A minibinder against the helicase domain of DbpA

The starting design was a 78-residue minibinder that laid two helices against the helicase ATP-binding domain of DbpA, an ATP-dependent RNA helicase from Escherichia coli.

Target sequence: LPAILAGKDVRVQAKTGSGKTAAFGLGLLQQIDASLFQTQALVLCPTRELADQVAGELRRLARFLPNTKILTLCGGQPFGMQRDSLQHAPHIIVATPGRLLDHLQKGTVSLDALNTLVMDEADRMLDMGFSDAIDDVIRFAPASRQTLLFSATWPEAIAAISGRVQRDPLAI

Starting binder sequence: PETPAEEYARYFDLIMEIARSGNVSPRAERRYYQMADRIIEMMEEDLAEDAANGNGNGSEDSRLRRRYLRLWRRYRRQ

In silico complex, binder last:
């Protein structure tokens, strides 16, 4: 947890539901400048179900801070409705990779102000075939960002992703 | 399942662990203390609401909330 707070990239081996959302959520939320109407944090999740759970906990934590807008962007919801919601940029996006990439490519989302990227259940995202979409999303994010990677397992493919998207990460 | 008071207590404890770690910038520390203070304010509001409704006096949640109010007051005096 202190490494997250120091701004370092972190790799975490943690099972689902281990309370990790509160830990990274506090780090994300304390950095948010609510007066800046730009997306400053992004959480990538493998499924809409996990994205809804993460967004829910982030919203509960956000009750202790001023006006932080959190939006989910997942497949299975109309693109046009999401585009309309994005007319005013949220401070935090929680998304599945494919739908987020679609928005990025169409210009309805900008990550130019992003401070922190979280990849939650990364092994599952790779198993679901999101590797290329993740790489494409990363190209839209500033190189200066902090990247947190959470995964239950650490096969070579996850280690390879970590090497591509993180800088000298601390292992926990 | 976790009660609302238990949830706030858990968040308060995590925030204070982070803020007191010595590994956060002064700006981050101030933001975390603001969050902790807000949690305590919400606990105070809940205690007042419960008292006004005649509910929760002596409950485990009310006792937990009062414990955290005392902890926060002690910490602020250091």
């Amino acid at each position: 947890l202190p490494a997250i707070l120091a701004g370092k990239d972190v790799r975490v081996q943690a099972k689902t539901g281990s309370g990790k959302t509160a830990a990274f959520g506090l780090g994300l939320l304390q950095q948010i400048d609510a007066s800046l109407f730009q997306t400053q944090a992004l959480v990538l999740c493998p499924t809409r179900e996990l994205a809804d759970q993460v967004a829910g906990e982030l919203r509960r934590l956000a009750r202790f801070l001023p006006n932080t807008k959190i939006l989910t962007l997942c497949g299975g919801q109309p693109f046009g409705m999401q585009r309309d919601s994005l007319q005013h940029a949220p401070h935090i996006i929680v998304a599945t990779p494919g739908r987020l990439l679609d928005h990025l490519q169409k210009g309805t989302v900008s990550l130019d102000a992003l401070n922190t990227l979280v990849m939650d259940e990364a092994d599952r995202m790779l198993d679901m075939g999101f590797s290329d979409a993740i790489d494409d999303v990363i190209r839209f994010a500033p190189a200066s960002r902090q990247t947190l990677l959470f995964s239950a397992t650490w096969p070579e493919a996850i280690a390879a992703i970590s090497g591509r998207v993180q800088r000298d990460p601390l292992a926990i | 399942p976790e009660t609302p008071a238990e949830e706030y207590a858990r968040y308060f404890d995590l925030i204070m662990e982070i803020a007191r770690s010595g590994n956060v910038s002064p700006r981050a520390e101030r933001r975390y203390y603001q969050m902790a203070d807000r949690i305590i304010e919400m606990m105070e509001e809940d205690l007042a609401e419960d008292a006004a409704n005649g509910n929760g006096n002596g409950s485990e949640d009310s006792r937990l909330r009062r414990r955290y109010l005392r902890l926060w007051r002690r910490y602020r005096r250091q």

All structures and binding effects described here were computed, not measured.

The binder covered a largely hydrophobic surface running from target Leu1 and Leu5 across Leu26 to Phe64 and Leu65. At one edge, binder Glu7 formed salt bridges with target Arg60 and Arg63, while binder Arg10 and Tyr11 met target Glu57. Each new design was made from the baseline, the best design so far, which began as this one.

The first design combined Ile15Lys and Tyr32His. Both original residues packed on target Leu26, and Tyr32 also touched Leu5 and Gln30 and hydrogen-bonded to the Leu26 backbone. Judged against the baseline, the pair conferred greatly diminished predicted binding. No reliable complex emerged, possibly because the leucine patch tolerated polar side chains poorly.

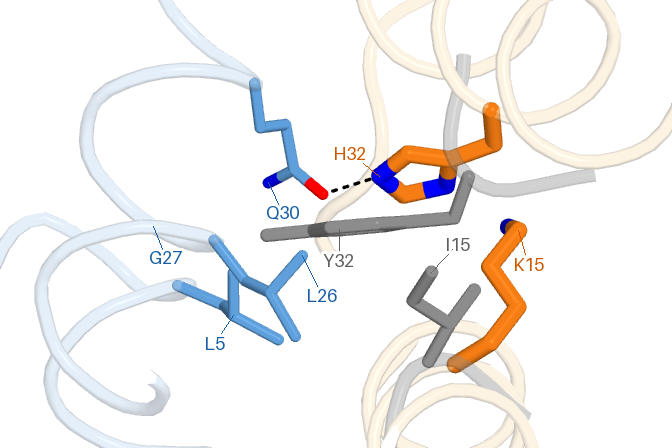
Tyr32His and Ile15Lys near target Leu5, Leu26 and Gln30, with old side chains gray, new ones orange and target residues blue. Throughout, dashed lines are the polar contacts of just the one model drawn; the discussion ignores those that don't recur across predictions.

Tyr32Phe removed the hydroxyl that bonded to the target backbone, and Arg38Tyr replaced an arginine lying on target Phe64. Introducing them was predicted to lower binding sharply. The binder's placement was uncertain, leaving neither change individually accountable.

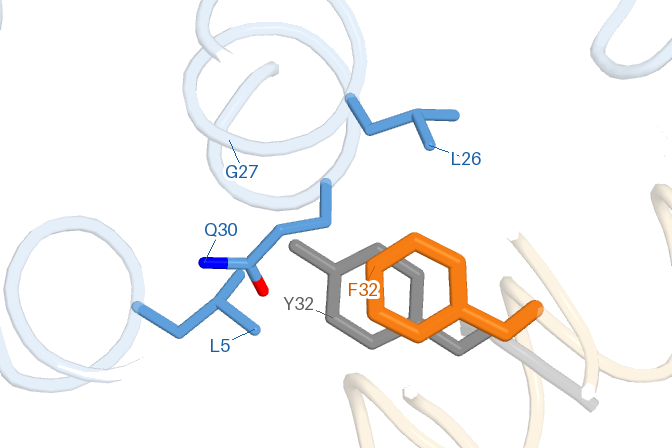
Tyr32Phe near target Leu5, Leu26 and Gln30.

Leu14Met altered a residue packed on target Ala22 and Leu26, and Ser21Met a loop residue without a stable contact. Following these changes, the binder was expected to bind less tightly. Met14 kept both partners and Met21 reached target Pro2, but the binder's Arg10 salt bridge and some neighboring packing disappeared, perhaps outweighing the gains.

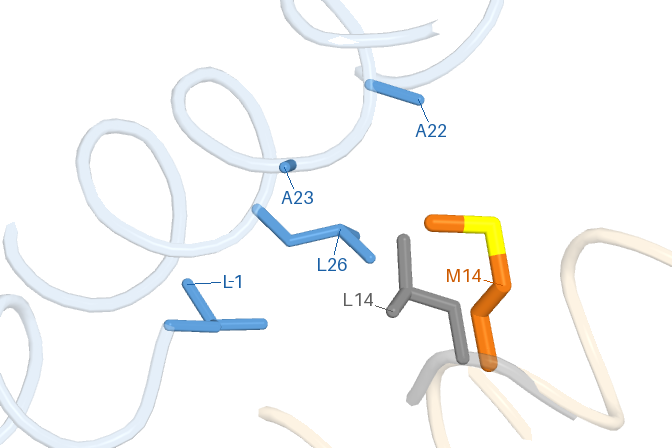
Leu14Met near target Ala22, Ala23 and Leu26.

Next came Tyr8Phe and Arg31Phe. Tyr8 packed on target Arg63 and Phe64 and hydrogen-bonded to Arg63, while Arg31 lay on target Gln30 and bonded to the Gln30 and Ile32 backbones. Carrying both, the binder was predicted to be stronger, and it became the baseline. Phe8 kept the packing, and Phe31 settled on target Leu29, Gln30 and Leu65. The added hydrophobic burial may have offset the lost hydrogen bonds and Arg10 salt bridge, though the changes were not separated here.

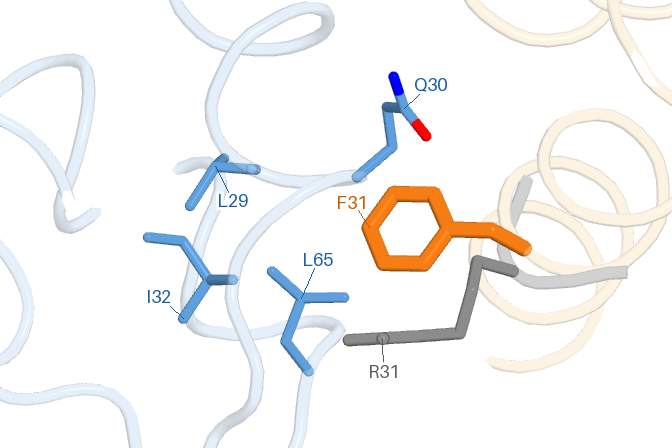
Arg31Phe near target Leu29, Gln30 and Leu65.

Ile39Tyr enlarged a residue resting on target Phe64. In the model, this variant left the binder far less able to bind. Tyr39 hydrogen-bonded to the backbones of target Arg60 and Leu61, but binder Tyr11 and Met35 lost Phe64, and Glu7 lost Arg63. The ring probably crowded its neighbors.

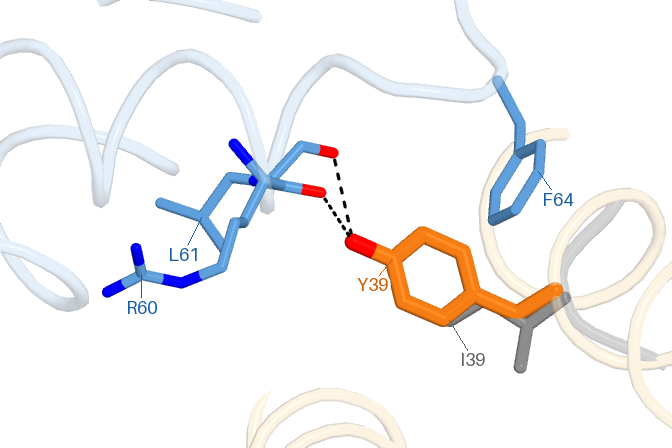
Ile39Tyr near target Arg60, Leu61 and Phe64.

Tyr11Glu replaced a ring that packed on target Glu57, Leu61 and Phe64 and hydrogen-bonded to Glu57. Against the baseline, it conferred much weaker computed binding. Glu11 touched only Phe64, and binder Ile15 and Ile18 came off target Leu26. Losing the ring and its bond was the likely cause, perhaps compounded by repulsion from Glu57.

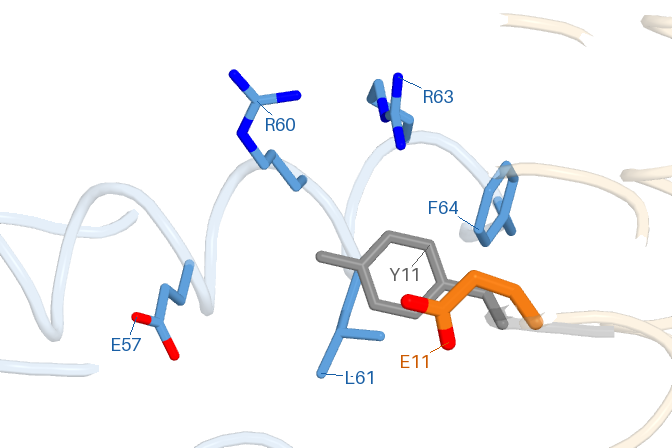
Tyr11Glu near target Glu57, Leu61 and Phe64.

Glu7Asp shortened the partner of target Arg60 and Arg63, and Ile39Val trimmed a contact with target Phe64. Introducing the pair was expected to reduce binding greatly. Both residues kept their partners, and the only loss, binder Leu14 leaving target Leu26, did not clearly explain so large a drop.

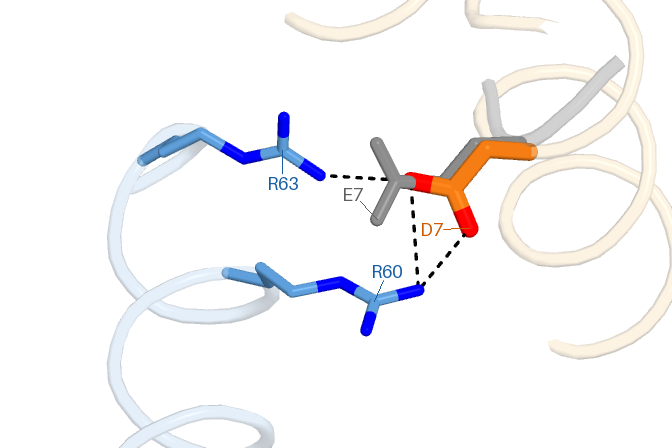
Glu7Asp near target Arg60 and Arg63.

Phe8Ile and Arg38Val changed residues that both packed on target Phe64, with Phe8 also touching Arg63. After these changes, the binder was predicted to hold the target less tightly. Both still reached Phe64, but Ile8 missed Arg63, and binder Val24 left target Leu5. The shorter, branched side chains may have covered this edge less well.

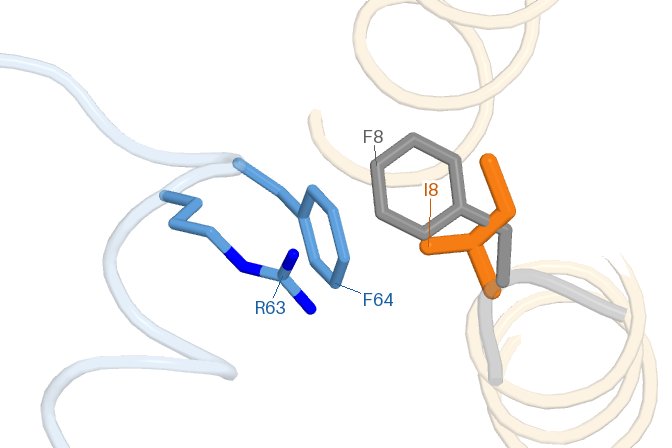
Phe8Ile near target Arg63 and Phe64.

Tyr11Met, at the residue bonded to target Glu57, was paired with Ile39Val, beside target Phe64. With both, the binder was probably weaker than the baseline, according to the model. Met11 retained target Leu61 and Phe64 but not Glu57, Val39 stayed on Phe64, and binder Ile15 lost target Leu26. Hydrophobic packing alone seemed an incomplete substitute for tyrosine, although Val39 may have contributed.

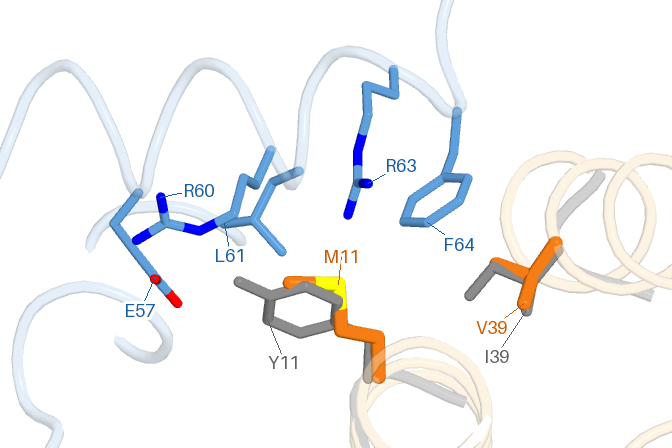
Tyr11Met and Ile39Val near target Glu57, Leu61 and Phe64.

Phe8Tyr restored the original residue beside target Arg63 and Phe64, while Tyr11His put a smaller ring where tyrosine had met target Glu57, Leu61 and Phe64. This variant was predicted to be much less able to bind. Tyr8 packed as Phe8 had, without regaining its hydrogen bond, and His11 lost Glu57. Every replacement of Tyr11 had lost that contact, suggesting that the tyrosine's reach and hydroxyl mattered.

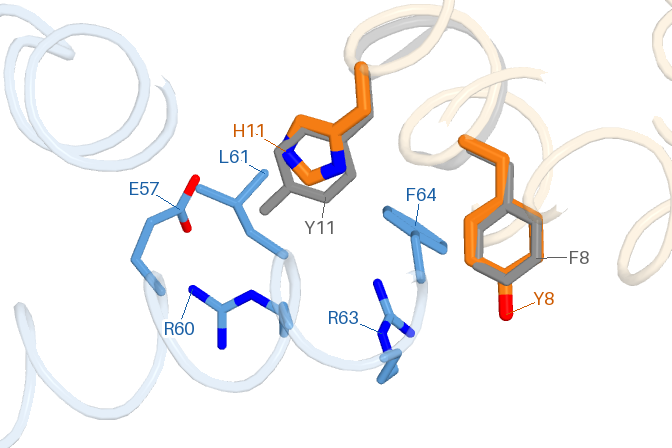
Tyr11His and Phe8Tyr near target Glu57, Arg63 and Phe64.

Ile18Gln changed a residue on target Leu1 and Leu26, and Val24Leu a loop residue on target Leu5. Relative to the baseline, they conferred diminished predicted binding. Gln18 kept only Leu1, Leu24 just grazed Leu5, and binder Tyr32 lost its backbone hydrogen bond and its packing on target Gln30. A polar amide was plausibly a poor match for the leucines, though the loop change could also have been responsible.

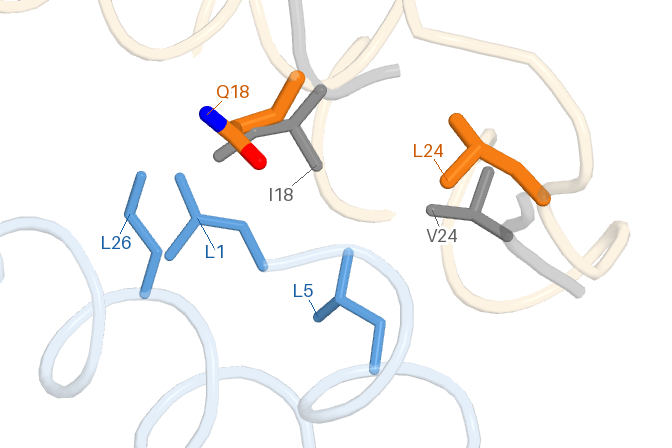
Ile18Gln and Val24Leu near target Leu1, Leu5 and Leu26.

Phe8Leu replaced the ring on target Arg63 and Phe64, and Met35Leu a side chain spanning target Leu26, Phe64 and Leu65. Introducing them lowered modelled binding. Leu8 lost Arg63 and Leu35 lost Leu26, and contacts gained elsewhere, including the binder's Arg10 salt bridge, did not compensate. Leucine may have lacked methionine's reach across the patch.

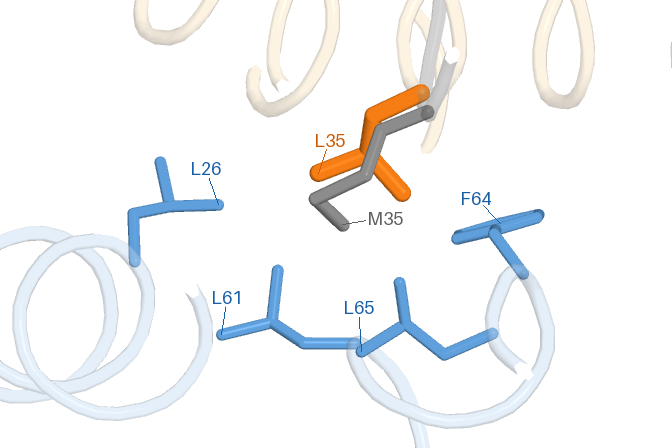
Met35Leu near target Leu26, Phe64 and Leu65.

Phe31Gln exchanged the ring on target Leu29, Gln30 and Leu65 for an amide. Following this change, the binder was expected to bind far less tightly. The glutamine kept Gln30 and Leu65 but lost Leu29, while the binder's Arg10 salt bridge returned. This single change supported the idea that position 31 benefited from a large hydrophobic face.

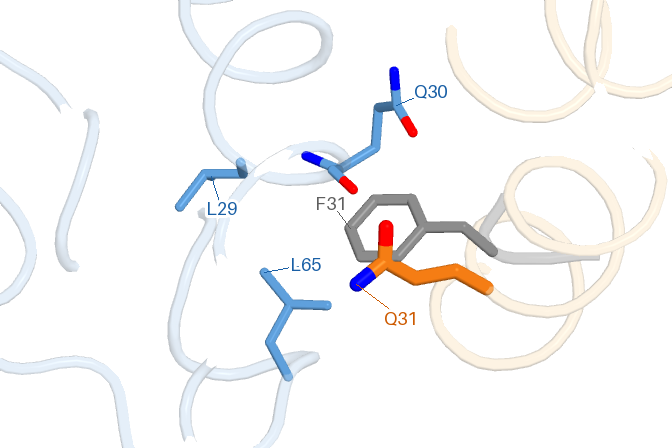
Phe31Gln near target Leu29, Gln30 and Leu65.

Arg38Tyr, at the arginine on target Phe64, was then tried alone. Carrying it, the binder was predicted to be much weaker. Tyr38 still packed on Phe64, and only the contact of binder Val24 with target Leu5 vanished, so the cause was unclear. This change might therefore have accounted for the earlier decline when it accompanied Tyr32Phe.

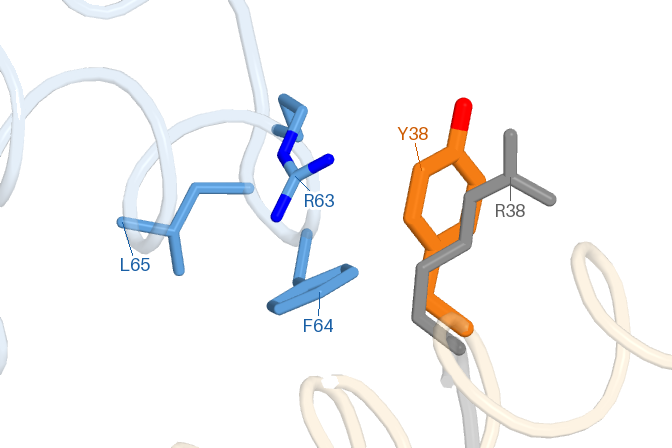
Arg38Tyr near target Arg63, Phe64 and Leu65.

Arg10Pro changed a residue that by then only brushed target Glu57, and Arg38Leu again replaced the arginine on target Phe64. The variant was computed to leave the binder far less able to bind. No dependable binding arrangement was found. Proline lacks a backbone amide hydrogen and may have disrupted the first helix, but every design lacking Arg38 had also fared worse.

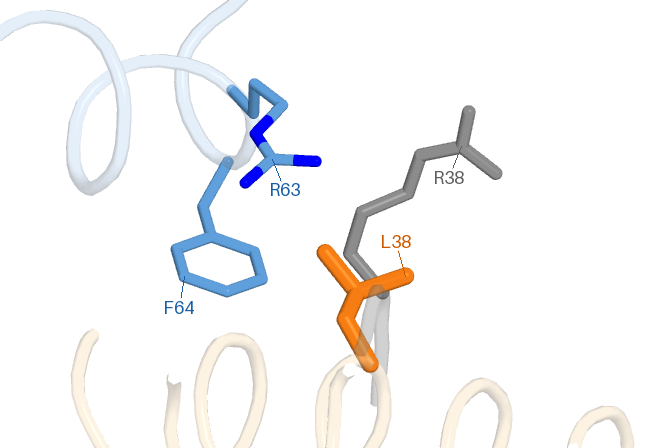
Arg38Leu near target Arg63 and Phe64.

Ile18Phe put a ring where isoleucine touched target Leu1 and Leu26. Judged against the baseline, it conferred improved predicted binding and was carried forward. Phe18 packed on target Pro2, Leu5, Ala23 and Leu26, apparently filling a hydrophobic hollow more completely. Binder Arg10 regained its salt bridge, Leu14 returned to target Ala22, and Ser21 reached target Pro2.

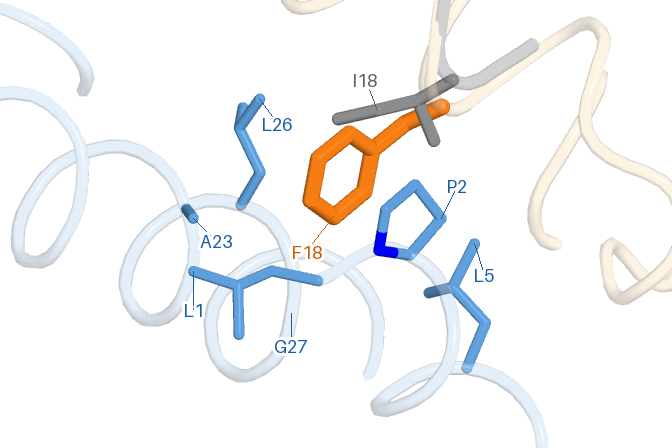
Ile18Phe near target Pro2, Leu5, Ala23 and Leu26.

Met42Arg replaced a methionine lying on target Phe64. Introducing it was predicted to leave binding about the same, and it was not kept. Arg42 maintained the packing and hydrogen-bonded to the backbone of target Arg63. Its long aliphatic stem probably stood in for methionine, with the new bond adding little.

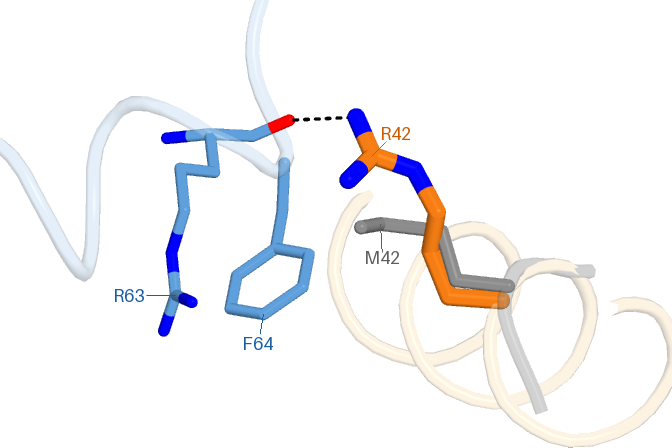
Met42Arg near target Arg63 and Phe64.

The best design overall carried Tyr8Phe, Ile18Phe and Arg31Phe. Its predicted binding was far better than that of the starting design, and its interface was modelled with confidence.

Final binder sequence: PETPAEEFARYFDLIMEFARSGNVSPRAERFYYQMADRIIEMMEEDLAEDAANGNGNGSEDSRLRRRYLRLWRRYRRQ

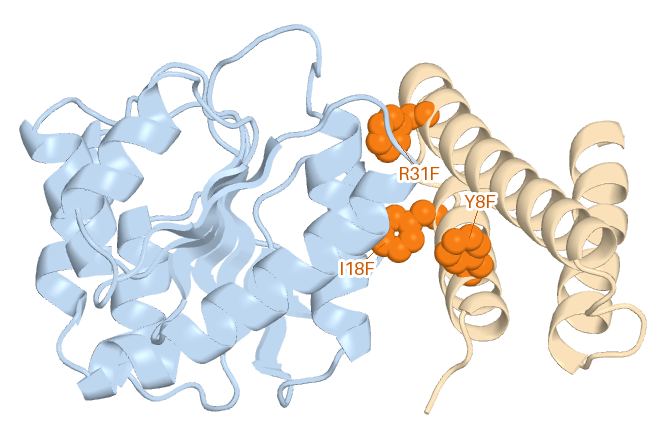
The final complex, with the target pale blue, the binder pale orange and the side chains changed from the start as orange spheres.

For this target, the predictions favored broad hydrophobic coverage, with phenylalanine at binder position 18 against target Pro2, Leu5, Ala23 and Leu26, and at position 31 against target Leu29 and Leu65. Binder Tyr11 was preferred for combining packing on target Leu61 and Phe64 with a hydrogen bond to Glu57. Beside target Phe64, the model favored a compact isoleucine at binder position 39 and arginine at 38, while 42 accepted either methionine or arginine.

Support for the remaining binder positions came from paired changes and was less certain. It pointed to keeping Leu14, Ile15, Tyr32 and Met35 over target Leu26, Val24 on target Leu5, an aromatic ring at 8, and Glu7 facing the target's arginines. The predictions argued against polar substitutions over the leucine patches, tyrosine at 38 or 39, and probably proline within the first helix. They also gave no reason to trade hydrophobic packing for an extra hydrogen bond or salt bridge.